The surface that the binder covered was built of helices, and belonged to a four helix bundle protein from a Myxococcales bacterium. Leucine, isoleucine, alanine and tyrosine made up much of the patch, with polar and charged side chains among them. The binder was a nanobody of 120 residues.

Target sequence: MFGHQRLYCYNLCLGVAKRMPELIGSWPSGSGYLVDQLKRALSSVILNIAEGNGRKSIKERRRFFDIAIGSAAEVSSIFDVARAYGYITEPVYEELQSELLQVVRMLYKLK

Starting nanobody: QVQLQESGGGLVQPGGSLRLSCTASESIDNISIMGWYRQISGKERELVARILFELDITDYSDSVKGRFTITRDNTKNTVYLQMNSLKRGDTAVYYCNAWVMEGGELVEIWGQGTQVTVSS

Predicted structure:
Amino acid sequence: MFGHQRLYCYNLCLGVAKRMPELIGSWPSGSGYLVDQLKRALSSVILNIAEGNGRKSIKERRRFFDIAIGSAAEVSSIFDVARAYGYITEPVYEELQSELLQVVRMLYKLK
Amino acid sequence: QVQLQESGGGLVQPGGSLRLSCTASESIDNISIMGWYRQISGKERELVARILFELDITDYSDSVKGRFTITRDNTKNTVYLQMNSLKRGDTAVYYCNAWVMEGGELVEIWGQGTQVTVSS
């Protein structure tokens, strides 16, 4: 039953990840630390959704999904910084934050 | 169903090197995460290294950082684990692992395992 919802949540995060190479490729050369933190935080969301999906224990699944939620908040904060630096436009920023909010809402429901 | 084929295990002296490979049996369009776990005798499987393809992000356990490197071959359905500066404590069965999107579900799959033995 929940497998389809977990797959949808996972795929939404992968969709964000697939946009990152093109998005960050336009960022100035001095942005390497922010790019690294973005990639690691976003990969943490995706990896912890996968790990939680594979757990039989409800407590273990909740632990992984809680880590994913925290990592999603970190990604959201990195997008705040990217907007403030002018690296992303307001429409792109709002779209990305909306997708992250959807992921977080789904994780709260699924955990 | 996707299957994982490991190779490259064996016996090696301390300080030596081995390279493991893991090939997925079918197109990996629905695979974004591949990696390696190991099981040291008497212990539970533990993460060694994994890669998220979309972000090209690698994740290593602390015990192997700086000694092991995971890479992928973009032209093949294959990931590699280069293991350098091997220690006796690295002796384990090494399992390839992947997360696969099949039939509307996210499914974890494992290889059969390959033995790595570090001994003089």
């Amino acid at each position: 039953m929940f497998g389809h919802q977990r797959l949808y949540c996972y795929n939404l995060c992968l969709g964000v990840a697939k946009r990152m190479p093109e998005l960050i490729g336009s960022w100035p050369s001095g942005s390497g630390y922010l790019v690294d933190q973005l990639k690691r935080a976003l990969s943490s969301v995706i990896l912890n959704i996968a790990e939680g999906n594979g757990r039989k224990s409800i407590k273990e699944r909740r632990r992984f999904f809680d880590i994913a939620i925290g990592s999603a908040a970190e990604v959201s904060s990195i997008f705040d910084v990217a907007r403030a630096y002018g690296y992303i436009t307001e429409p792109v920023y709002e779209e990305l934050q909306s997708e992250l909010l959807q992921v977080v809402r789904m994780l709260y429901k699924l955990k | 169903q996707v299957q994982l084929q490991e190779s490259g295990g064996g016996l090696v002296q301390p300080g030596g090197s081995l390279r493991l490979s893991c090939t997925a049996s079918e197109s990996i369009d629905n695979i974004s995460i591949m990696g390696w776990y190991r099981q040291i005798s008497g212990k539970e499987r533990e993460l060694v290294a994994r890669i998220l393809f979309e972000l090209d992000i690698t994740d290593y356990s602390d015990s192997v950082k700086g000694r092991f490197t995971i890479t992928r071959d973009n032209t093949k359905n294959t990931v590699y684990l280069q293991m350098n500066s091997l220690k006796r404590g690295d002796t384990a069965v090494y399992y390839c692992n992947a997360w696969v999107m099949e039939g509307g579900e996210l499914v974890e799959i494992w290889g059969q395992g390959t033995q790595v033995t570090v001994s003089s």

Every structure and every verdict on binding below came from computation, not experiment. Residues are numbered sequentially along each chain, not by an antibody convention.

In the starting model, the nanobody's CDR1 loop lay against target Y10, L14 and L47, while CDR2 reached from L14 to M20 and from K39 to E51. CDR3 met target L7, Y10, A50, N53 and G54, and the framework's Y37 hydrogen-bonded to target E51. Each variant carried one replacement and was compared with the incumbent, the best design up to that point.

## Variant 1: M101→Y

Put simply, M101→Y in CDR3 was predicted to make the nanobody stick to the target far less tightly. The methionine had rested against target L7 and Y10, whereas the tyrosine variant could not be placed with confidence. A flexible chain may have fitted these neighbours in a way that a broad, rigid ring could not. The starting design remained the incumbent.

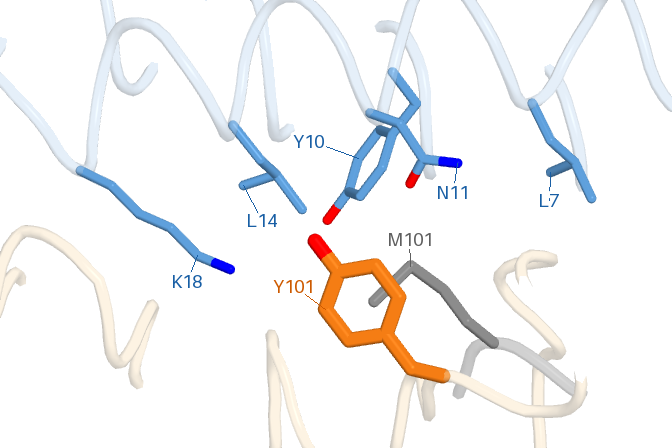
M101→Y beside target L7, Y10, N11 and L14, with the old side chain gray, the new one orange and the target's residues blue. Throughout, dashed lines are the polar contacts of just the one model drawn; some don't hold up in repeat predictions, and the text doesn't count them.

## Variant 2: E54→Y

Under E54→Y in CDR2, the computed affinity fell steeply. Like the glutamate, the tyrosine lay against target L14 and K18, and binder S32 gained a hydrogen bond to target Y10. However, binder L106 lost its contacts with target A50 and N53, including its backbone hydrogen bond. Removing a negative charge near the lysine and loosening CDR3 may both have contributed. Glutamate stayed.

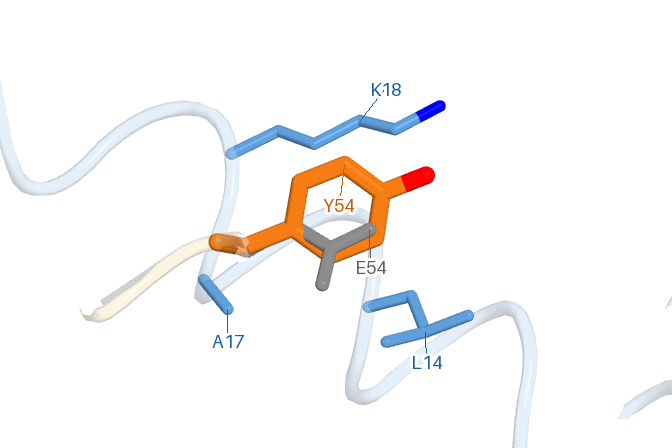
E54→Y with target L14, A17 and K18.

## Variant 3: L52→I

Following L52→I in CDR2, the modelled complex was much less stable. The leucine had nestled against target S43 and I46, and no reliable arrangement emerged for its isomer. Isoleucine is similarly greasy but branches closer to the backbone, which suggested that shape mattered here as well as hydrophobicity. The replacement was dropped.

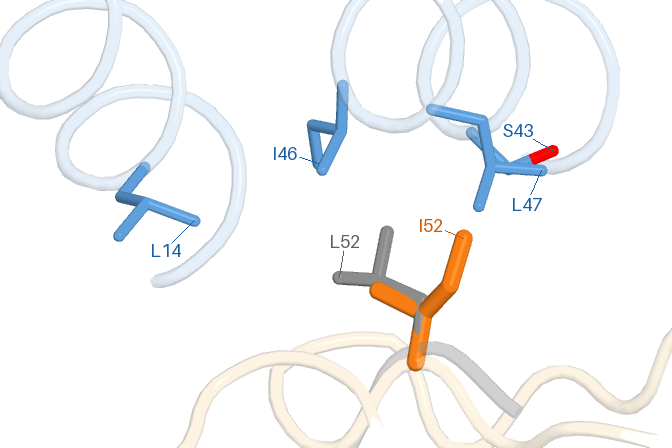
L52→I among target L14, S43, I46 and L47.

## Variant 4: L55→D

With L55→D in place in CDR2, predicted engagement of the target was far poorer than the incumbent's. The leucine had sat among target A17, M20, L42 and S43, a mostly nonpolar group. The variant's position on the target was uncertain, but a carboxylate there would probably have shed water with little compensation. Leucine was retained.

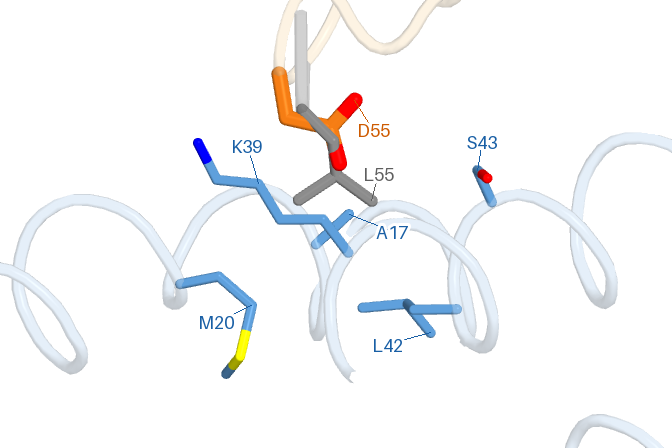
L55→D laid onto the earlier design's pose, near target A17, M20, K39, L42 and S43.

## Variant 5: R50→S

In short, R50→S in CDR2 was expected to weaken the nanobody's hold greatly. Arginine had served two purposes, lying against target L47 and forming a salt bridge with target E51. Serine offered neither the reach nor the charge, a likely reason why no trustworthy complex was obtained. The incumbent stood.

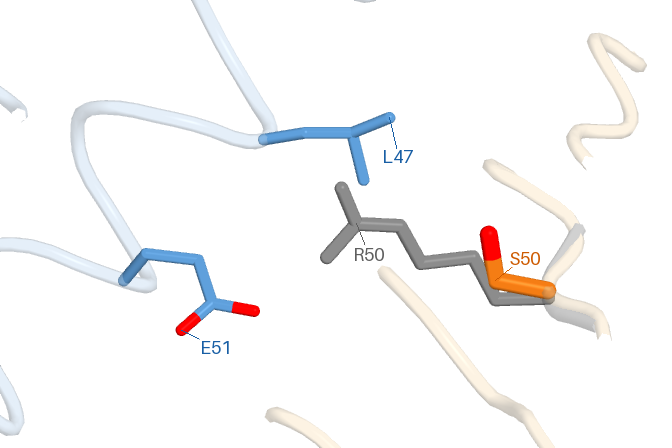
R50→S superimposed on the earlier design's pose, with target L47 and E51.

## Variant 6: L55→Q

Under L55→Q, predicted affinity moved sharply downward, and the binding geometry was left unresolved. Glutamine is uncharged and longer than aspartate, yet it too was a poor substitute for leucine among target A17, M20, L42 and S43. Polarity itself, and not charge alone, appeared to be the difficulty. The variant was set aside.

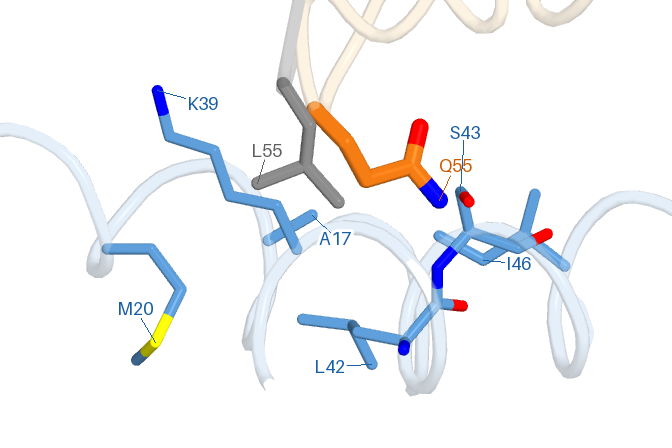
L55→Q overlaid on the earlier design's pose, among target A17, M20, L42, S43 and I46.

## Variant 7: S32→T

After S32→T in CDR1, the complex was computed to be far less stable. The serine had touched target L14, and the threonine variant yielded no dependable model. The added methyl group may have crowded the site or disturbed the loop, although the contacts did not explain so large an effect. Serine was kept.

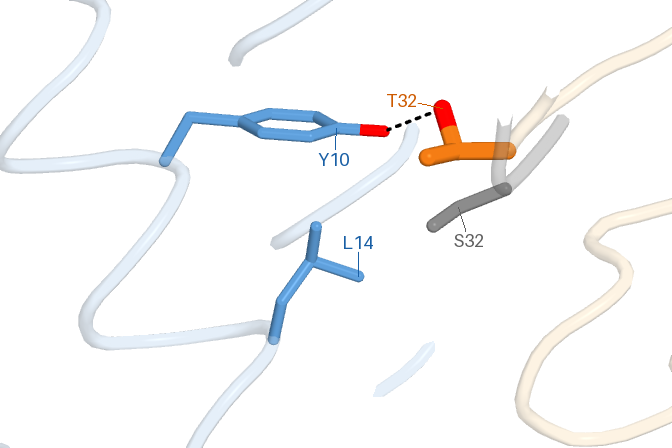
S32→T next to target Y10 and L14.

## Variant 8: G104→N

With G104→N in CDR3, the target was predicted to be engaged better than by the incumbent. The glycine had only grazed target G3, H4 and L7. Asparagine settled against H4, and the two residues shared a hydrogen bond between their backbones. This firmer contact apparently outweighed the loss of packing between binder W99 and target N53. The variant became the incumbent, and N104 was carried forward.

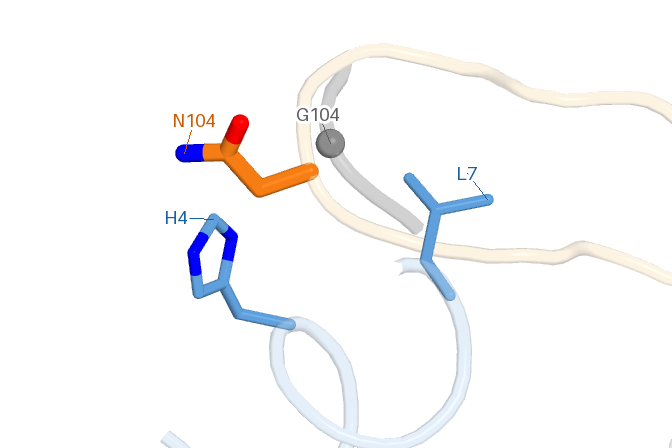
G104→N beside target H4 and L7.

## Variant 9: L55→N

Simply stated, L55→N made the modelled nanobody cling far less tightly. In the incumbent, the leucine touched target K39 as well as A17, M20, L42 and S43; with asparagine, no convincing placement was found. Since asparagine roughly resembles leucine in outline, the result again pointed to a need for nonpolar surface. It was not adopted.

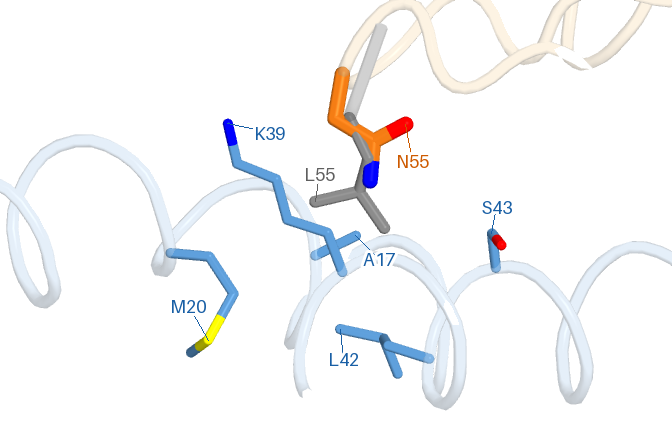
L55→N laid onto the earlier design's pose, with target A17, M20, K39, L42 and S43.

## Variant 10: R50→N

Under R50→N, the expected affinity dropped a long way. Asparagine scarcely reached target L47, the salt bridge to target E51 vanished, and binder E108 now lay close to that like-charged glutamate. Binder I57 also parted from target S43, E105 from target G3, and N104 lost its hydrogen bond to target H4. As with serine, a short, neutral residue seemed unable to do the arginine's work, and R50 stayed.

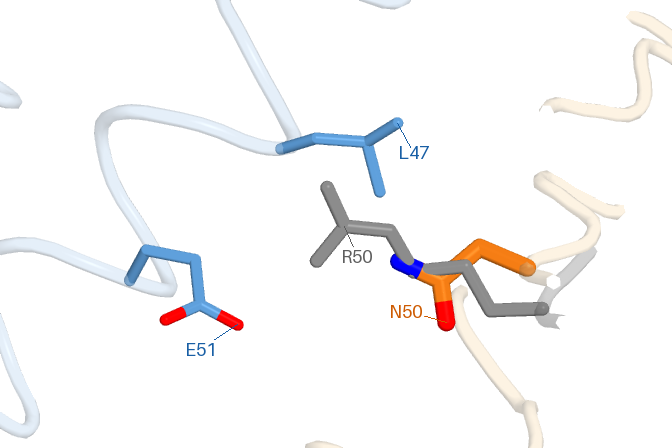
R50→N facing target L47 and E51.

## Variant 11: L106→R

Following L106→R in CDR3, the predicted stability of the complex was much lower. The leucine had fitted against target Y10, A50 and N53, with its backbone hydrogen-bonded to N53. The arginine variant had no well-defined position, plausibly because a long, charged side chain found no acidic partner among these residues. The incumbent was unchanged.

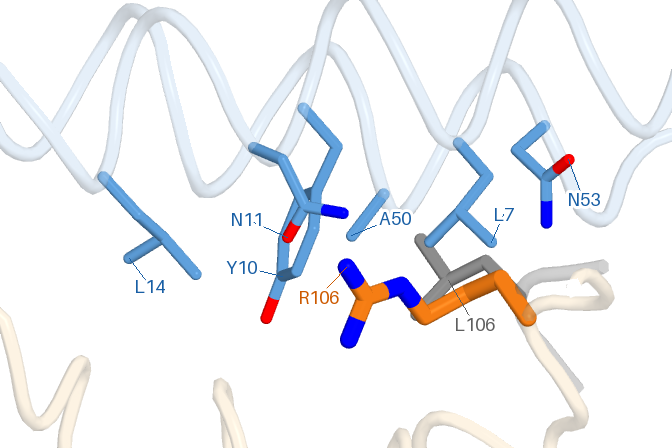
L106→R superimposed on the earlier design's pose, near target L7, Y10, A50 and N53.

## Variant 12: I57→Y

With I57→Y in CDR2, the nanobody was modelled as engaging the target better than the incumbent did. Isoleucine had touched target K39 and S43. Tyrosine kept S43 and exchanged K39 for R40 and L47, while binder L55 also lost touch with K39. Aromatic rings can lie well against arginine and leucine side chains, which probably accounted for the gain. This variant, carrying N104 and Y57, became the incumbent.

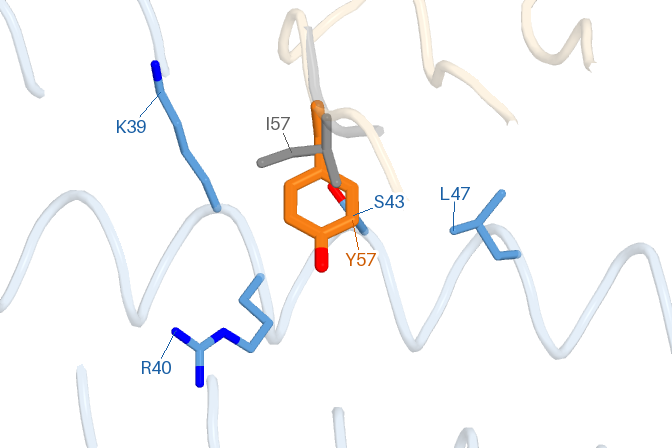
I57→Y with target K39, R40, S43 and L47.

## Variant 13: Y57→F

Put simply, Y57→F left the nanobody's predicted grip about as it was. Phenylalanine covered the same target residues, R40, S43 and L47. The ring therefore seemed to supply the benefit, with the hydroxyl adding little. Tyrosine remained in the incumbent.

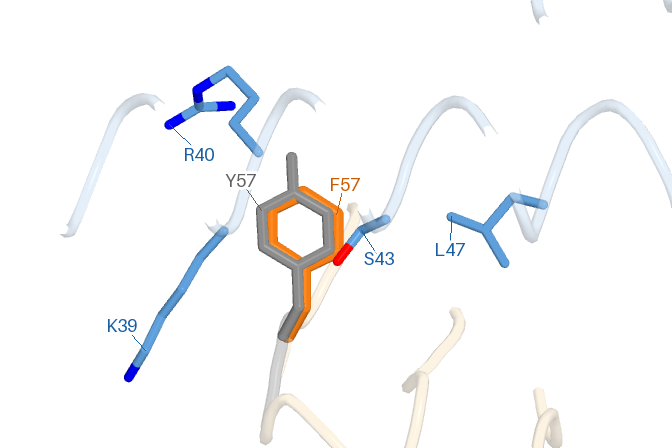
Y57→F beside target K39, R40, S43 and L47.

## Variant 14: L52→N

Under L52→N, the modelled affinity declined greatly. Asparagine stayed against target S43 and hydrogen-bonded to it, but gave up the leucine's contact with target I46. Elsewhere, binder I33 lost target Y10, Y57 lost target L47, and W99 lost target G54. The new bond evidently did not repay the lost packing, so leucine was kept.

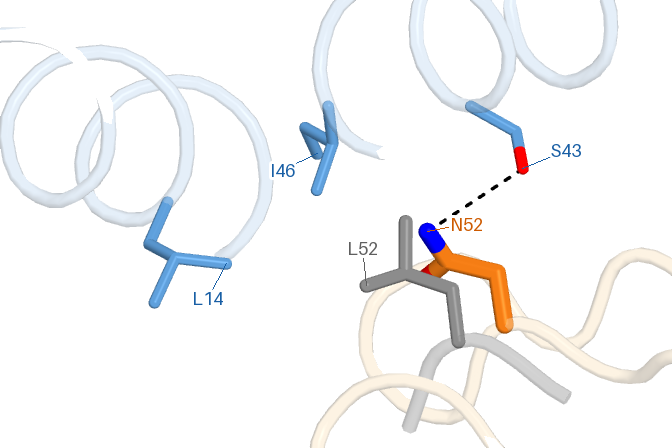
L52→N near target L14, S43 and I46.

## Variant 15: E54→D

Following E54→D, the complex was predicted to be less stable. Aspartate formed a salt bridge with target K18 but no longer packed against L14 and K18 as glutamate had. An exposed ion pair often yields little, because water competes for both partners, and here it appeared to be worth less than the longer side chain's contacts. The replacement was not kept.

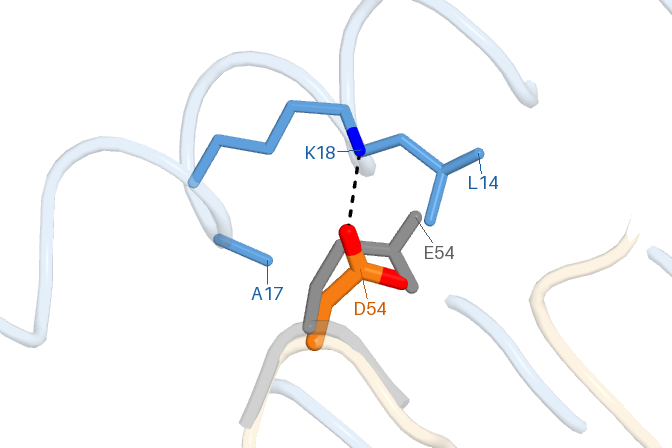
D54 of the E54→D variant, shown with the original glutamate and target L14, A17 and K18.

## Variant 16: Y57→E

With Y57→E in place, computed engagement fell far below that of the incumbent. The ring had spanned target R40, S43 and L47, whereas the glutamate variant could not be reliably positioned. Although target K39 and R40 offered positive charge nearby, the site seemed to favor a broad nonpolar face over a carboxylate. Tyrosine stayed.

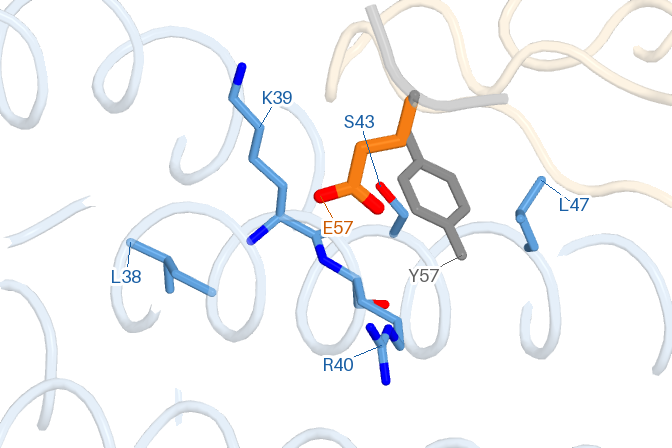
Y57→E overlaid on the earlier design's pose, with target K39, R40, S43 and L47.

## Variant 17: E54→I

In brief, E54→I was predicted to make the nanobody stick less tightly. Isoleucine retained target L14 and K18 and added A17, and binder S32 gained a hydrogen bond to target Y10. Against this, S32 left target L14, binder I33 left target Y10, and binder N104 lost its backbone bond to target H4. Given the tyrosine and aspartate results, glutamate's combination of length and charge may have been what suited this spot. It was retained.

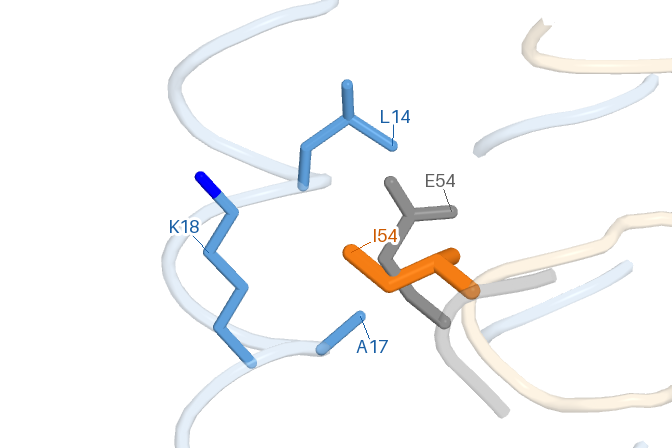
E54→I against target L14, A17 and K18.

## Variant 18: N104→S

Under N104→S, the computed affinity hardly moved. Serine still rested on target H4, although the hydrogen bond between the backbones was gone. That bond thus looked dispensable, and the earlier gain over glycine may have come from side-chain contact with H4 or from a less flexible loop. The incumbent kept its asparagine.

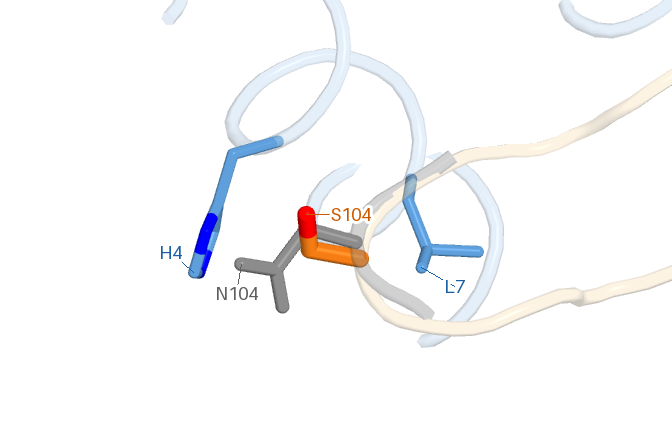
N104→S with target H4 and L7.

## Variant 19: M101→W

Following M101→W, the modelled complex was far less stable. Tryptophan kept the methionine's contacts with target L7 and Y10 and extended to N11 and L14, while binder D59 came to touch target L47. Yet binder S32 lost target L14, and binder N104 lost both its packing and its hydrogen bond with target H4. The bulky ring seemed to gain ground at its neighbours' expense, in keeping with the tyrosine result. Methionine stayed.

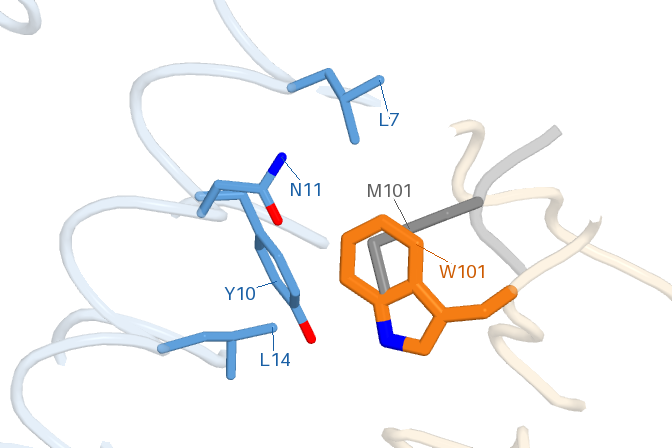
M101→W among target L7, Y10, N11 and L14.

## The final design and the target's preferences

The best design was variant 12, which carried G104→N and I57→Y. Its interface was modelled with confidence, and it was predicted to bind far better than the starting nanobody.

Final nanobody: QVQLQESGGGLVQPGGSLRLSCTASESIDNISIMGWYRQISGKERELVARILFELDYTDYSDSVKGRFTITRDNTKNTVYLQMNSLKRGDTAVYYCNAWVMEGNELVEIWGQGTQVTVSS

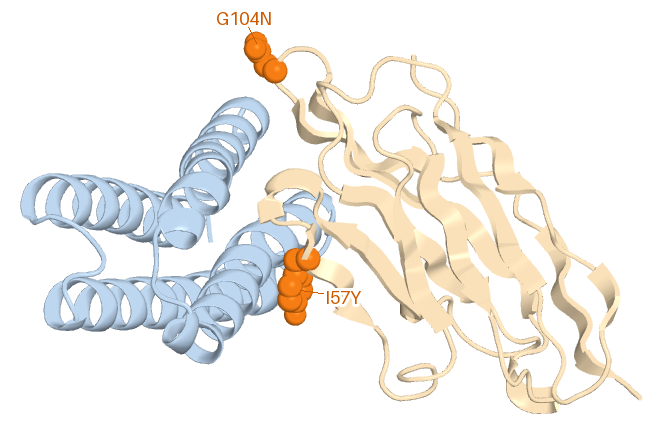
The whole final complex, with the target pale blue, the binder pale orange, and the side chains changed by I57→Y and G104→N as orange spheres.

The predictions favored a close-fitting, largely nonpolar interface. On the binder, this meant leucine at 52 against target S43 and I46, leucine at 55 among target A17, M20 and L42, and leucine at 106 against target Y10 and A50. Position 57 did best with an aromatic ring, tyrosine or phenylalanine, across target R40, S43 and L47. Position 101 preferred flexible methionine beside target L7 and Y10.

Among the binder's polar residues, the models favored arginine at 50 to reach target L47 and pair with E51, glutamate at 54 along target L14 and K18, and small serine at 32. Asparagine or serine served at 104, next to target H4. Binder I33, Y37 and W99 also touched the target, but were never varied.

The predictions argued against polar or charged replacements for the three leucines, short neutral residues at 50, an acid at 57, large rings at 54 or 101, and added branching near the backbone at 32 or 52. A new hydrogen bond or salt bridge was no assurance of better predicted binding when it came at the cost of existing packing.